The target is the CdiI immunity protein domain-containing protein from Gammaproteobacteria.

Target sequence: MNLKEHTERICSLLEHSSYEEEAESIQDMYYKVEHLETNHAERISALENLISRCHPRWLGDYYIAGLSYQEWTNLIASFKKKLLKEIKRSRN

Starting nanobody, numbered sequentially along the chain: QVQLVESGGGLVQAGGSLRLSCAASGFTEPIFIMAWYRQAPGKEREWVAAIQVASGDTKYADSVKGRFTISRDNAKNTVYLQMNSLKPEDTAVYYCYVWTEDDYWGQGTQVTVSA

Co-folded model of the target and the binder:
Amino acid sequence: MNLKEHTERICSLLEHSSYEEEAESIQDMYYKVEHLETNHAERISALENLISRCHPRWLGDYYIAGLSYQEWTNLIASFKKKLLKEIKRSRN
Amino acid sequence: QVQLVESGGGLVQAGGSLRLSCAASGFTEPIFIMAWYRQAPGKEREWVAAIQVASGDTKYADSVKGRFTISRDNAKNTVYLQMNSLKPEDTAVYYCYVWTEDDYWGQGTQVTVSA
């Protein structure tokens, strides 16, 4: 699952669990990741924002219908890893 | 090389205030989250408050909402916990926490609230 597909999966799960505001906010950040150049400051800031949400106290606090806590946290951890790889493509 | 230095703990009467500080240094990775946890005797460590470095967004445990405020000094990589209206049940060792790709913990500072 690539970063775009992973973002769409996270947002779909949030929407189906009635967390539409969080899903929309994530899509807004990911739009910047998709449409800005790799070293653009707003793109880097959007990636940092998305990574920060992957903390257990943010995304990990949602109840996701149809998933166990372990399944949800595993999905978030995998999402964080992809985001970290993406941000490392930017200027150090 | 990584260091988290906590300060500001102590003994205070119920209703009083304390301000905790944690200075983070030696990090070569981006810091995404800074937070405070606490552990009372015989209890598990519990989350108290957290702040996202990039956005400044904050979250609080229900037990401290309205009484505690987490804040950060971007220039110094220092996180603070302003604790007001302290209760005896707030007595604990308070731990600074930093989240990068990994978790980092401070040594803890004791807060004791007397009746």
């Amino acid at each position: 699952m690539n970063l775009k597909e992973h973002t769409e999966r996270i947002c779909s799960l949030l929407e189906h669990s009635s967390y539409e505001e969080e899903a929309e906010s994530i899509q807004d950040m990911y739009y910047k990741v998709e449409h800005l150049e790799t070293n653009h400051a707003e793109r880097i800031s959007a990636l940092e924002n998305l990574i920060s949400r992957c903390h257990p106290r943010w995304l990990g606090d949602y109840y996701i219908a149809g998933l166990s806590y372990q399944e949800w946290t595993n999905l978030i951890a995998s999402f964080k890893k992809k985001l970290l790889k993406e941000i490392k493509r930017s200027r150090n | 090389q990584v260091q988290l230095v906590e300060s500001g703990g102590g003994l205070v009467q119920a209703g009083g205030s304390l301000r905790l500080s944690c200075a983070a240094s030696g990090f070569t990775e981006p810091i995404f989250i800074m937070a405070w946890y606490r552990q009372a005797p015989g209890k598990e460590r519990e989350w108290v408050a957290a702040i996202q470095v990039a956005s400044g967004d904050t979250k609080y445990a229900d037990s401290v909402k309205g009484r505690f405020t987490i804040s950060r000094d971007n220039a110094k990589n220092t996180v603070y916990l302003q604790m007001n209206s302290l209760k005896p049940e707030d007595t604990a060792v308070y731990y600074c926490y930093v989240w990068t790709e990994d978790d980092y913990w401070g040594q803890g500072t004791q807060v004791t609230v007397s009746a």

All structures and binding outcomes here were predicted from models of the target–binder complex, not measured.

## Mutant 1

Phe32Asn with Lys59Gln ranked far worse than the starting design, and could not be placed reliably on the target. In CDR1, Phe32 had rested against the target's Glu48, Ile51, Ser52 and Leu84. In CDR2, Lys59 had lain along target Arg57 and Trp58, hydrogen-bonding to the Arg57 backbone. Shorter amides probably could not fill these roles.

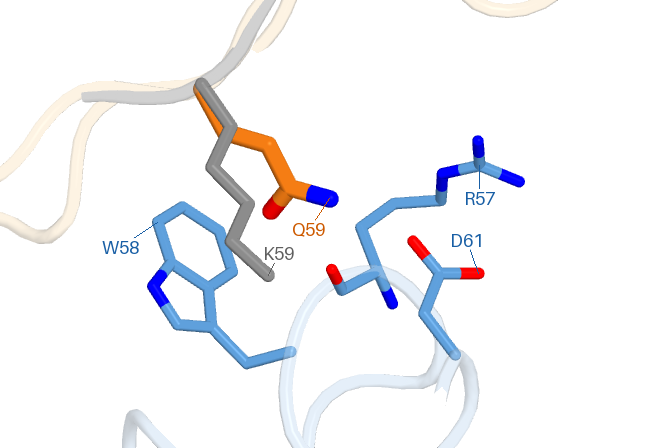
Lys59Gln overlaid on the earlier pose near target Arg57, Trp58 and Asp61, with the old side chain gray, the new orange and target residues blue. These views use one predicted model apiece and draw its polar contacts as dashes; the discussion ignores those that don't recur across predictions.

## Mutant 2

Phe32Leu, Ile33Asn and Ile51Asn together ranked far lower, with no dependable binding geometry. Binder Ile51 had been peripheral, but Ile33 had touched the target's Ser52, His55 and Trp58. Losing both the ring at 32 and its hydrophobic neighbour plausibly left CDR1 too little nonpolar surface.

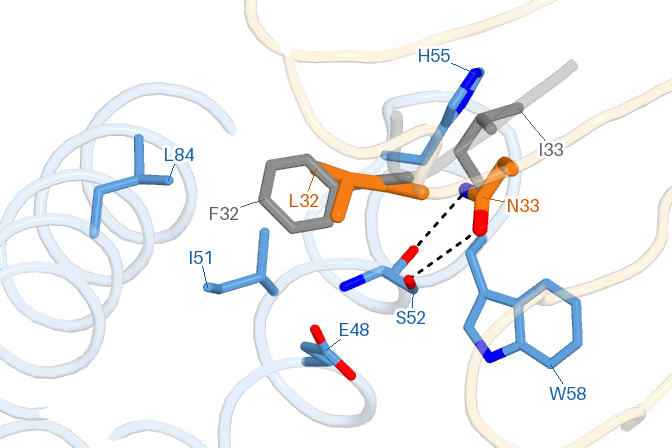
Phe32Leu and Ile33Asn with target Glu48, Ile51, Ser52, His55, Trp58 and Leu84.

## Mutant 3

With Ala50Phe and Glu101Ile, predicted affinity was lower. Phe50 in CDR2 reached target Arg57 as well as Trp58, but binder Ile33 and Asp57 lost their contact and hydrogen bond, respectively, with Trp58, perhaps through crowding. In CDR3, Ile101 still touched target Leu84 but could not keep the glutamate's salt bridge to Lys88.

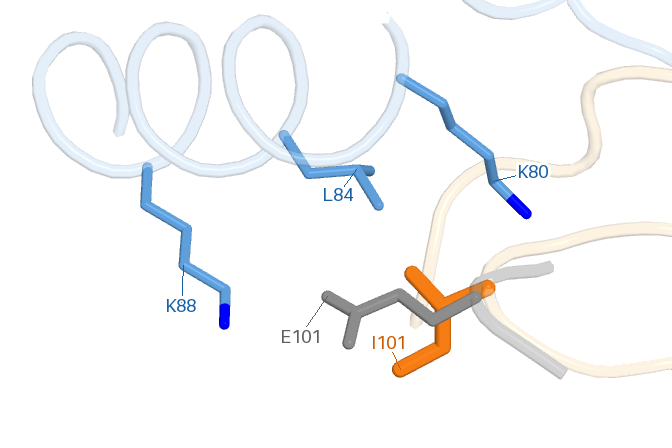
Glu101Ile with target Lys80, Leu84 and Lys88.

## Mutant 4

The combination of Ala54His, Lys59Ile and Trp99Ser underperformed badly in silico, and its placement was uncertain. Ala54 had sat against target Glu48, and Trp99 in CDR3 had covered target Cys54, His55 and Lys80. Serine offers little of that surface, while isoleucine cannot make the lysine's side-chain hydrogen bond.

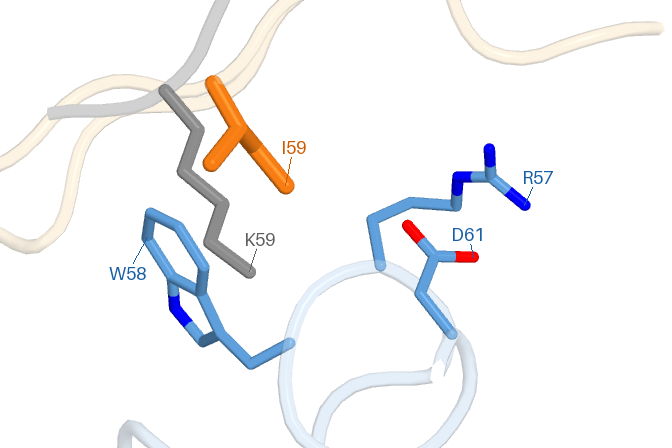
Lys59Ile with target Arg57, Trp58 and Asp61.

## Mutant 5

Ile33Leu, Gln52Asn and Ala54Ser ranked much worse. Asn52 gained a hydrogen bond to target Ser52, and Ser54 one to the Ser45 backbone. However, Leu33 kept only target His55, and binder Asp57, Lys59 and Thr100 lost their hydrogen bonds to the target. The new polar contacts apparently did not repay these losses.

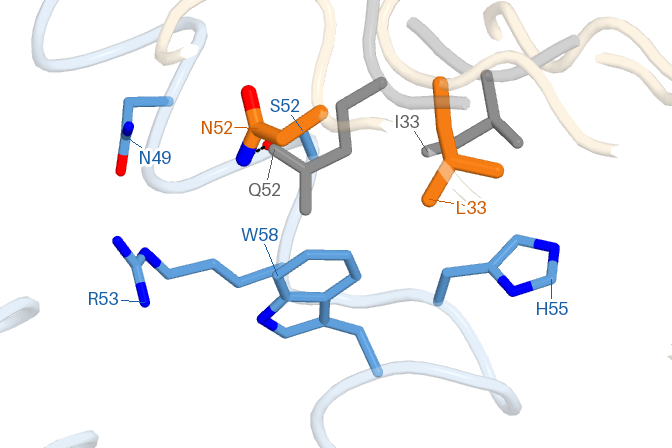
Gln52Asn and Ile33Leu with target Asn49, Ser52, Arg53, His55 and Trp58.

## Mutant 6

Predicted affinity was far lower for Phe32Asp, Ala50Val and Ala54Leu. Val50 still touched target Trp58, but Asp32 and Leu54 disengaged, and the binder settled differently, with framework Tyr37 and Trp47 bonding to target Asp61. A carboxylate likely suited the patch around target Glu48, Ile51 and Leu84 poorly.

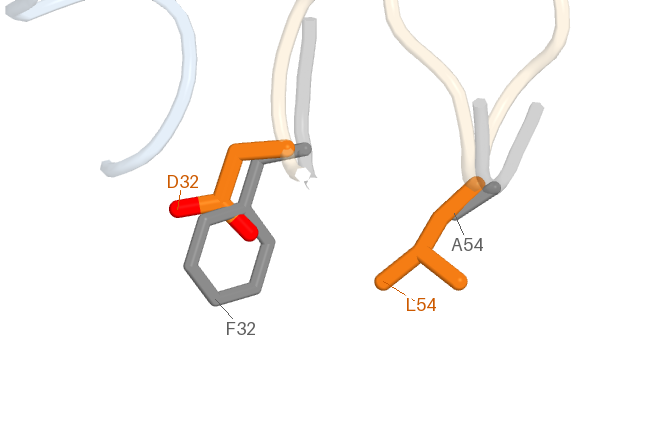
Phe32Asp and Ala54Leu, with the old binder overlaid on the new pose and no target residue near enough to draw.

## Mutant 7

A pair of CDR3 changes, Trp99Tyr and Thr100Gln, ranked far lower. Tyr99 kept target His55 but not Cys54 or Lys80, and position 100 lost its backbone hydrogen bond to Lys80. The loop seemed to have let go of that helix, despite retaining an aromatic ring.

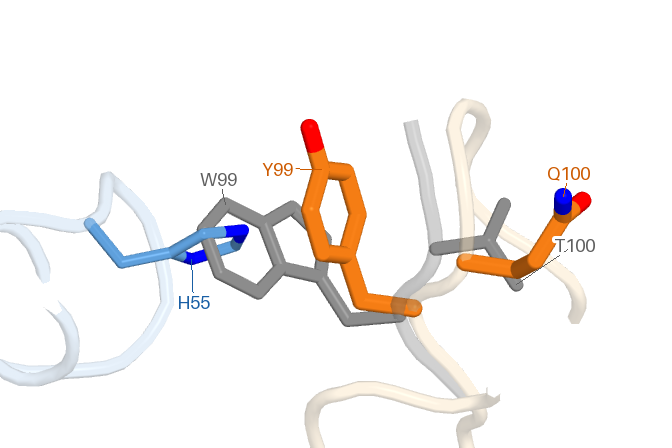
Trp99Tyr and Thr100Gln near target His55, with the old binder overlaid on the new pose.

## Mutant 8

Asp57Thr, Thr58Asn and Tyr97Lys underperformed heavily in silico. Thr57 touched target Trp58 without the aspartate's hydrogen bond, and binder position 58 stayed marginal. In CDR3, Lys97 gave up the tyrosine's hydrogen bond to target His55 and brought positive charge near Arg57, a likely source of repulsion.

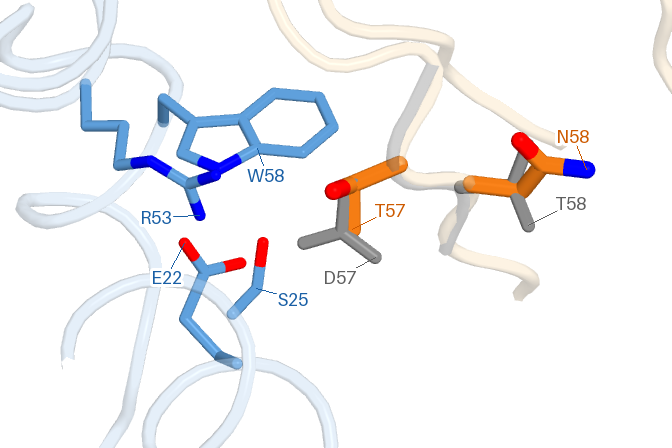
Asp57Thr and Thr58Asn near target Glu22, Ser25, Arg53 and Trp58, with the old binder overlaid on the new pose.

## Mutant 9

Phe32Ser, Gln52Phe and Glu101Asp ranked much worse. Phe52 added target Arg53 to the glutamine's contacts, but Ser32 and Asp101 made no lasting contact, and the binder moved to engage target Asp61. Aspartate kept the charge but may have been too short to reach target Lys88.

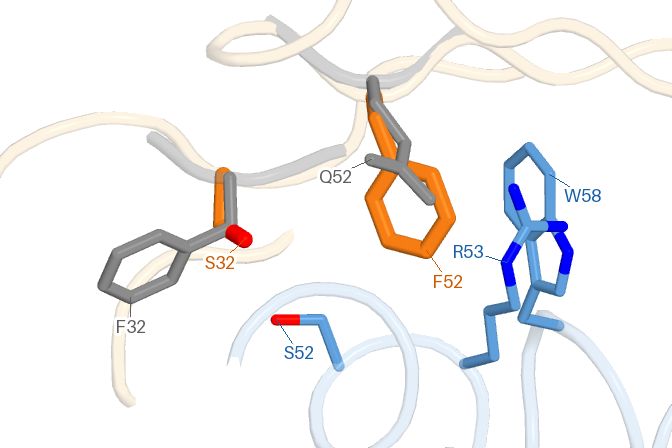
Gln52Phe and Phe32Ser near target Ser52, Arg53 and Trp58, with the old binder overlaid on the new pose.

## Mutant 10

The mutant carrying Ala54Tyr, Lys59Asp and Trp99Glu ranked far lower and yielded no trustworthy complex. It put bulk beside target Glu48, reversed a charge next to target Trp58 and replaced a broad ring with a carboxylate. Any of these could have disrupted the fit.

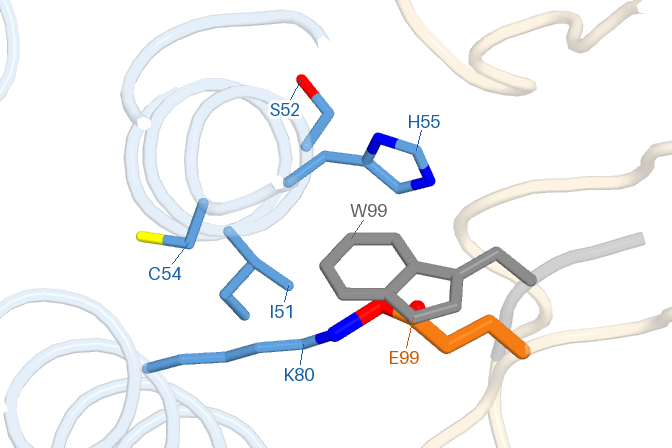
Trp99Glu with target Ile51, Ser52, Cys54, His55 and Lys80.

## Mutant 11

Ile51Met with Ala54Asn ranked better and became the running best. Met51, like the isoleucine, only grazed target Trp58. Asn54 kept the contact with target Glu48, added Asn49, and hydrogen-bonded to both the backbone and side chain of Ser45. A small amide suits this polar stretch of helix and is the likelier contributor, though it was not tested alone.

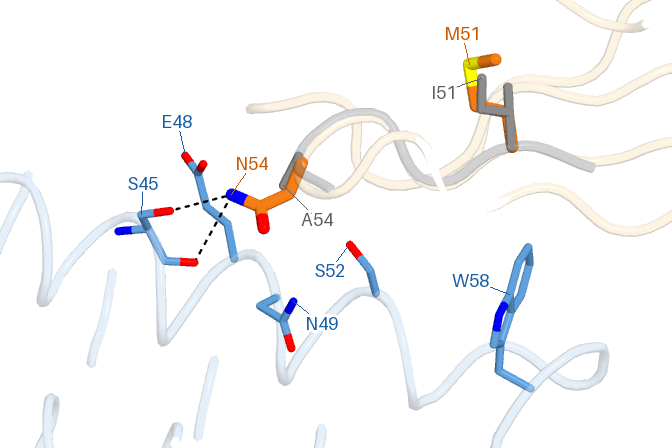
Ala54Asn and Ile51Met with target Ser45, Glu48, Asn49, Ser52 and Trp58.

## Mutant 12

Adding Phe32Tyr, Ile33Tyr and Gln52Leu gave higher predicted affinity, and this mutant became the running best. Tyr32 held target Glu48, Ile51 and Ser52 but not Leu84. Tyr33 met target His55 and Trp58, while Leu52 spanned Ser52, Arg53 and Trp58.

Binder Asp57 exchanged its hydrogen bond to Trp58 for a salt bridge with target Arg53, and Lys59 switched from the target's Arg57 backbone to Tyr62. Closer nonpolar packing around Trp58 and the new charge pair may explain the gain.

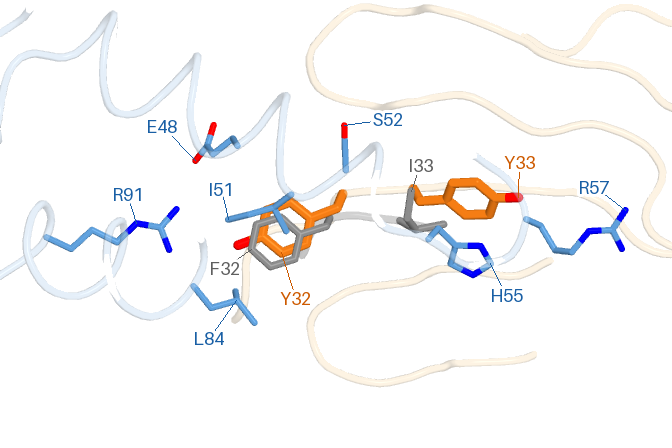
Phe32Tyr and Ile33Tyr with target Glu48, Ile51, Ser52, His55, Arg57, Leu84 and Arg91.

## Mutant 13

Tyr32Phe, Leu52Thr and Lys59Phe ranked far worse than the running best, without a credible docked arrangement. Phe32 had been accommodated earlier, so suspicion falls more on the other changes. Threonine offered target Trp58 less surface than leucine, and Phe59 could not hydrogen-bond to target Tyr62.

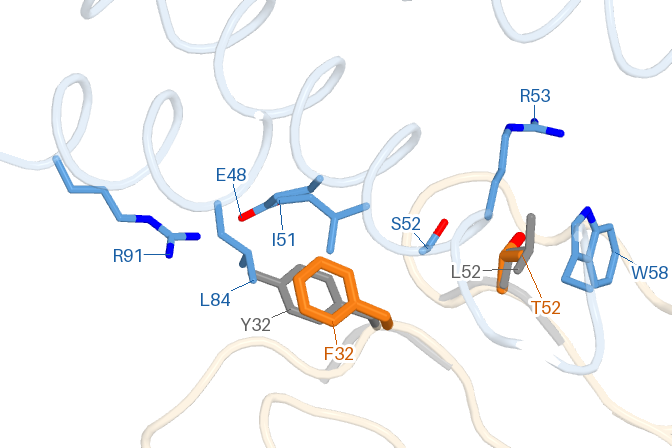
Tyr32Phe and Leu52Thr overlaid on the earlier pose near target Glu48, Ile51, Ser52, Arg53, Trp58, Leu84 and Arg91.

## Mutant 14

Pro30Tyr, Tyr32Lys and Tyr33Leu, all in CDR1, underperformed greatly in silico. Pro30 had only brushed target Arg91; neither Tyr30 nor Lys32 held the target, even with Glu48 available to the lysine. Leu33 retained just Trp58, and binder Asn54 and Lys59 lost hydrogen bonds, suggesting that the original rings had also steadied CDR2.

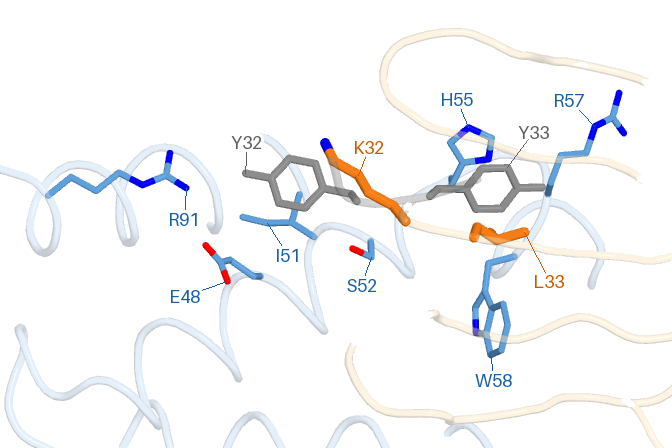
Tyr33Leu and Tyr32Lys with target Glu48, Ile51, Ser52, His55, Arg57, Trp58 and Arg91.

## Mutant 15

Predicted affinity fell sharply with Tyr32Asn, Tyr33Leu and Leu52Ile. Leu33 and Ile52 kept their predecessors' partners, but Asn32 detached. The binder repositioned, its framework meeting target Asp61 and Tyr62 while Asn54 lost its bonds to target Ser45. This again pointed to the ring at 32 as an anchor.

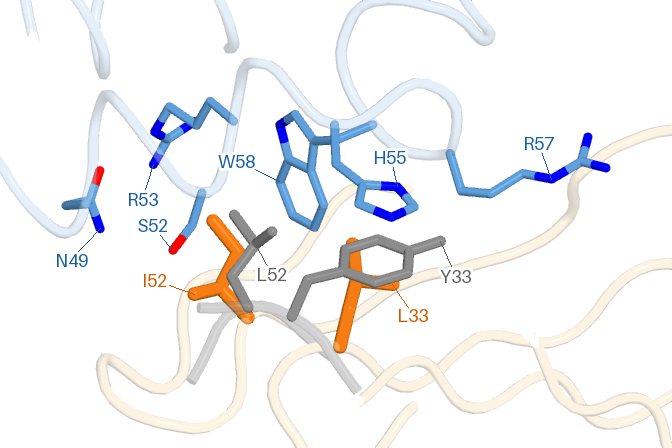
Leu52Ile and Tyr33Leu with target Asn49, Ser52, Arg53, His55, Arg57 and Trp58.

## Mutant 16

Tyr32Gly, Thr58Tyr and Tyr97Lys ranked much lower, leaving the binding mode unresolved. Thr58 had contributed little contact, so the likelier costs were the rings removed from target Ile51 and His55, and the lysine introduced near target Arg57.

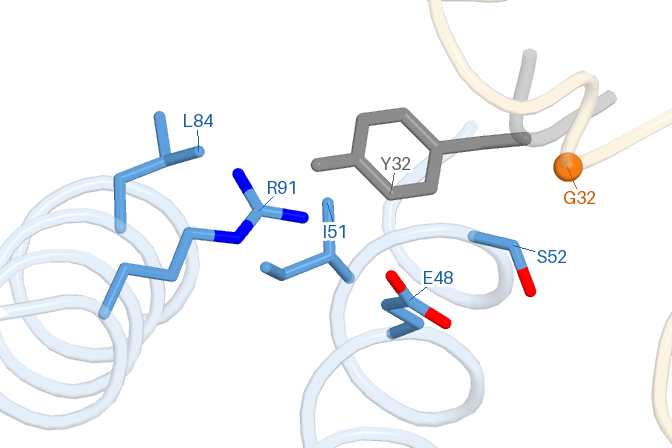
Tyr32Gly with target Glu48, Ile51, Ser52, Leu84 and Arg91.

## Mutant 17

Together, Tyr32His, Lys59Met and Trp99His ranked far worse and could not be docked with confidence. Histidines are smaller and more polar than the rings that had covered the target from Glu48 to His55. Methionine roughly matched lysine's length but lacked its amine for target Tyr62.

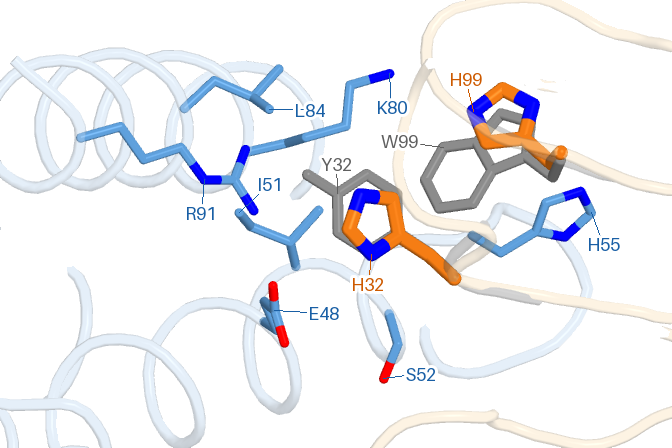
Trp99His and Tyr32His overlaid on the earlier pose near target Glu48, Ile51, Ser52, His55, Lys80, Leu84 and Arg91.

## Mutant 18

Tyr32Asn, Thr58Met and Trp99Asn had much lower predicted affinity. Asn32 reached only target Ser52, Asn99 only His55, and Met58 remained peripheral. Binder Tyr33 and Ser55 gained hydrogen bonds while Asn54 lost some; the gains apparently could not replace the missing nonpolar surface.

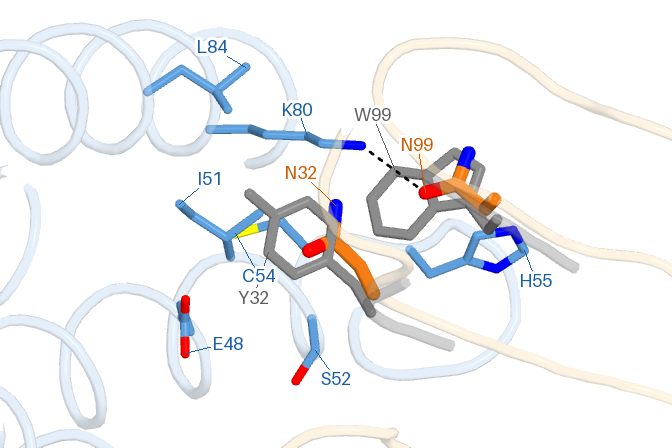
Trp99Asn and Tyr32Asn with target Glu48, Ile51, Ser52, Cys54, His55, Lys80 and Leu84.

## Mutant 19

Pro30Ile, Asp57Glu and Trp99Met outperformed the running best in silico and were kept. Ile30 reached target Glu48, and Glu57 preserved the Arg53 salt bridge and Trp58 contact. Met99 lost target Cys54 but held Ser52, His55 and Lys80, suggesting that a flexible hydrophobic chain could stand in for tryptophan.

Binder Tyr32 also gained target Leu84, and Tyr33 and Thr100 hydrogen-bonded to the target's Arg57 backbone and Lys80, respectively. No single change could be credited.

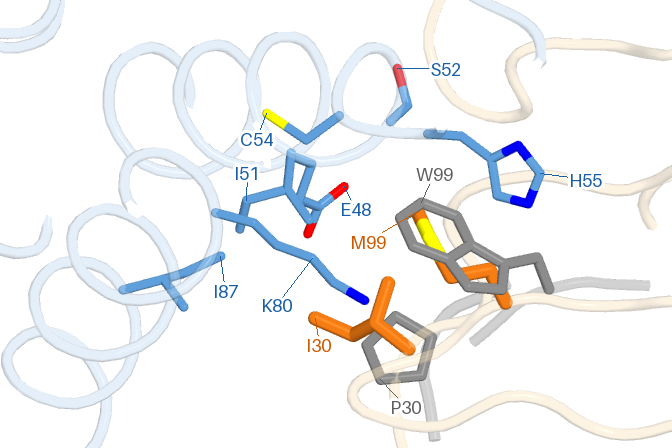
Trp99Met and Pro30Ile with target Glu48, Ile51, Ser52, Cys54, His55, Lys80 and Ile87.

## Overall best

Mutant 19 ranked far higher than the starting design and had a confidently modelled interface. It carried Pro30Ile, Phe32Tyr, Ile33Tyr, Ile51Met, Gln52Leu, Ala54Asn, Asp57Glu and Trp99Met.

Its sequence: QVQLVESGGGLVQAGGSLRLSCAASGFTEIIYYMAWYRQAPGKEREWVAAMLVNSGETKYADSVKGRFTISRDNAKNTVYLQMNSLKPEDTAVYYCYVMTEDDYWGQGTQVTVSA

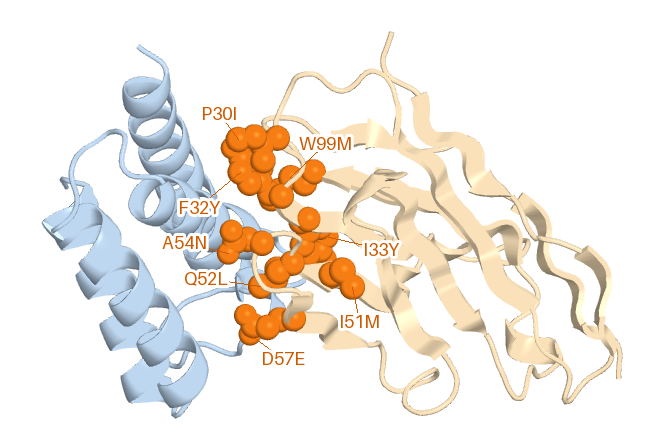
The final complex, with the target pale blue, the binder pale orange and side chains differing from the start as orange spheres.

## What the target wants

The predictions favor a nonpolar core: tyrosine or phenylalanine at binder position 32 against target Glu48, Ile51, Ser52 and Leu84; Tyr33 and Leu52 around target Trp58; and methionine or tryptophan at 99 across target His55 and Lys80. Ile30 extends the contact with Glu48.

Around this core they favor matched polar partners: Asn54 for target Ser45 and Asn49, an acid at 57 for Arg53, Lys59 for Tyr62, Tyr97 for His55, the backbone at 100 for Lys80, and Glu101 for Lys88.

They disfavor small or charged residues at 32 and 99, leucine at 33, bulk at 54, lysine at 97 and loss of Glu101. Every mutant that replaced Lys59 lacked a reliable modelled complex. Because changes were always made in groups, these preferences are inferences from combinations.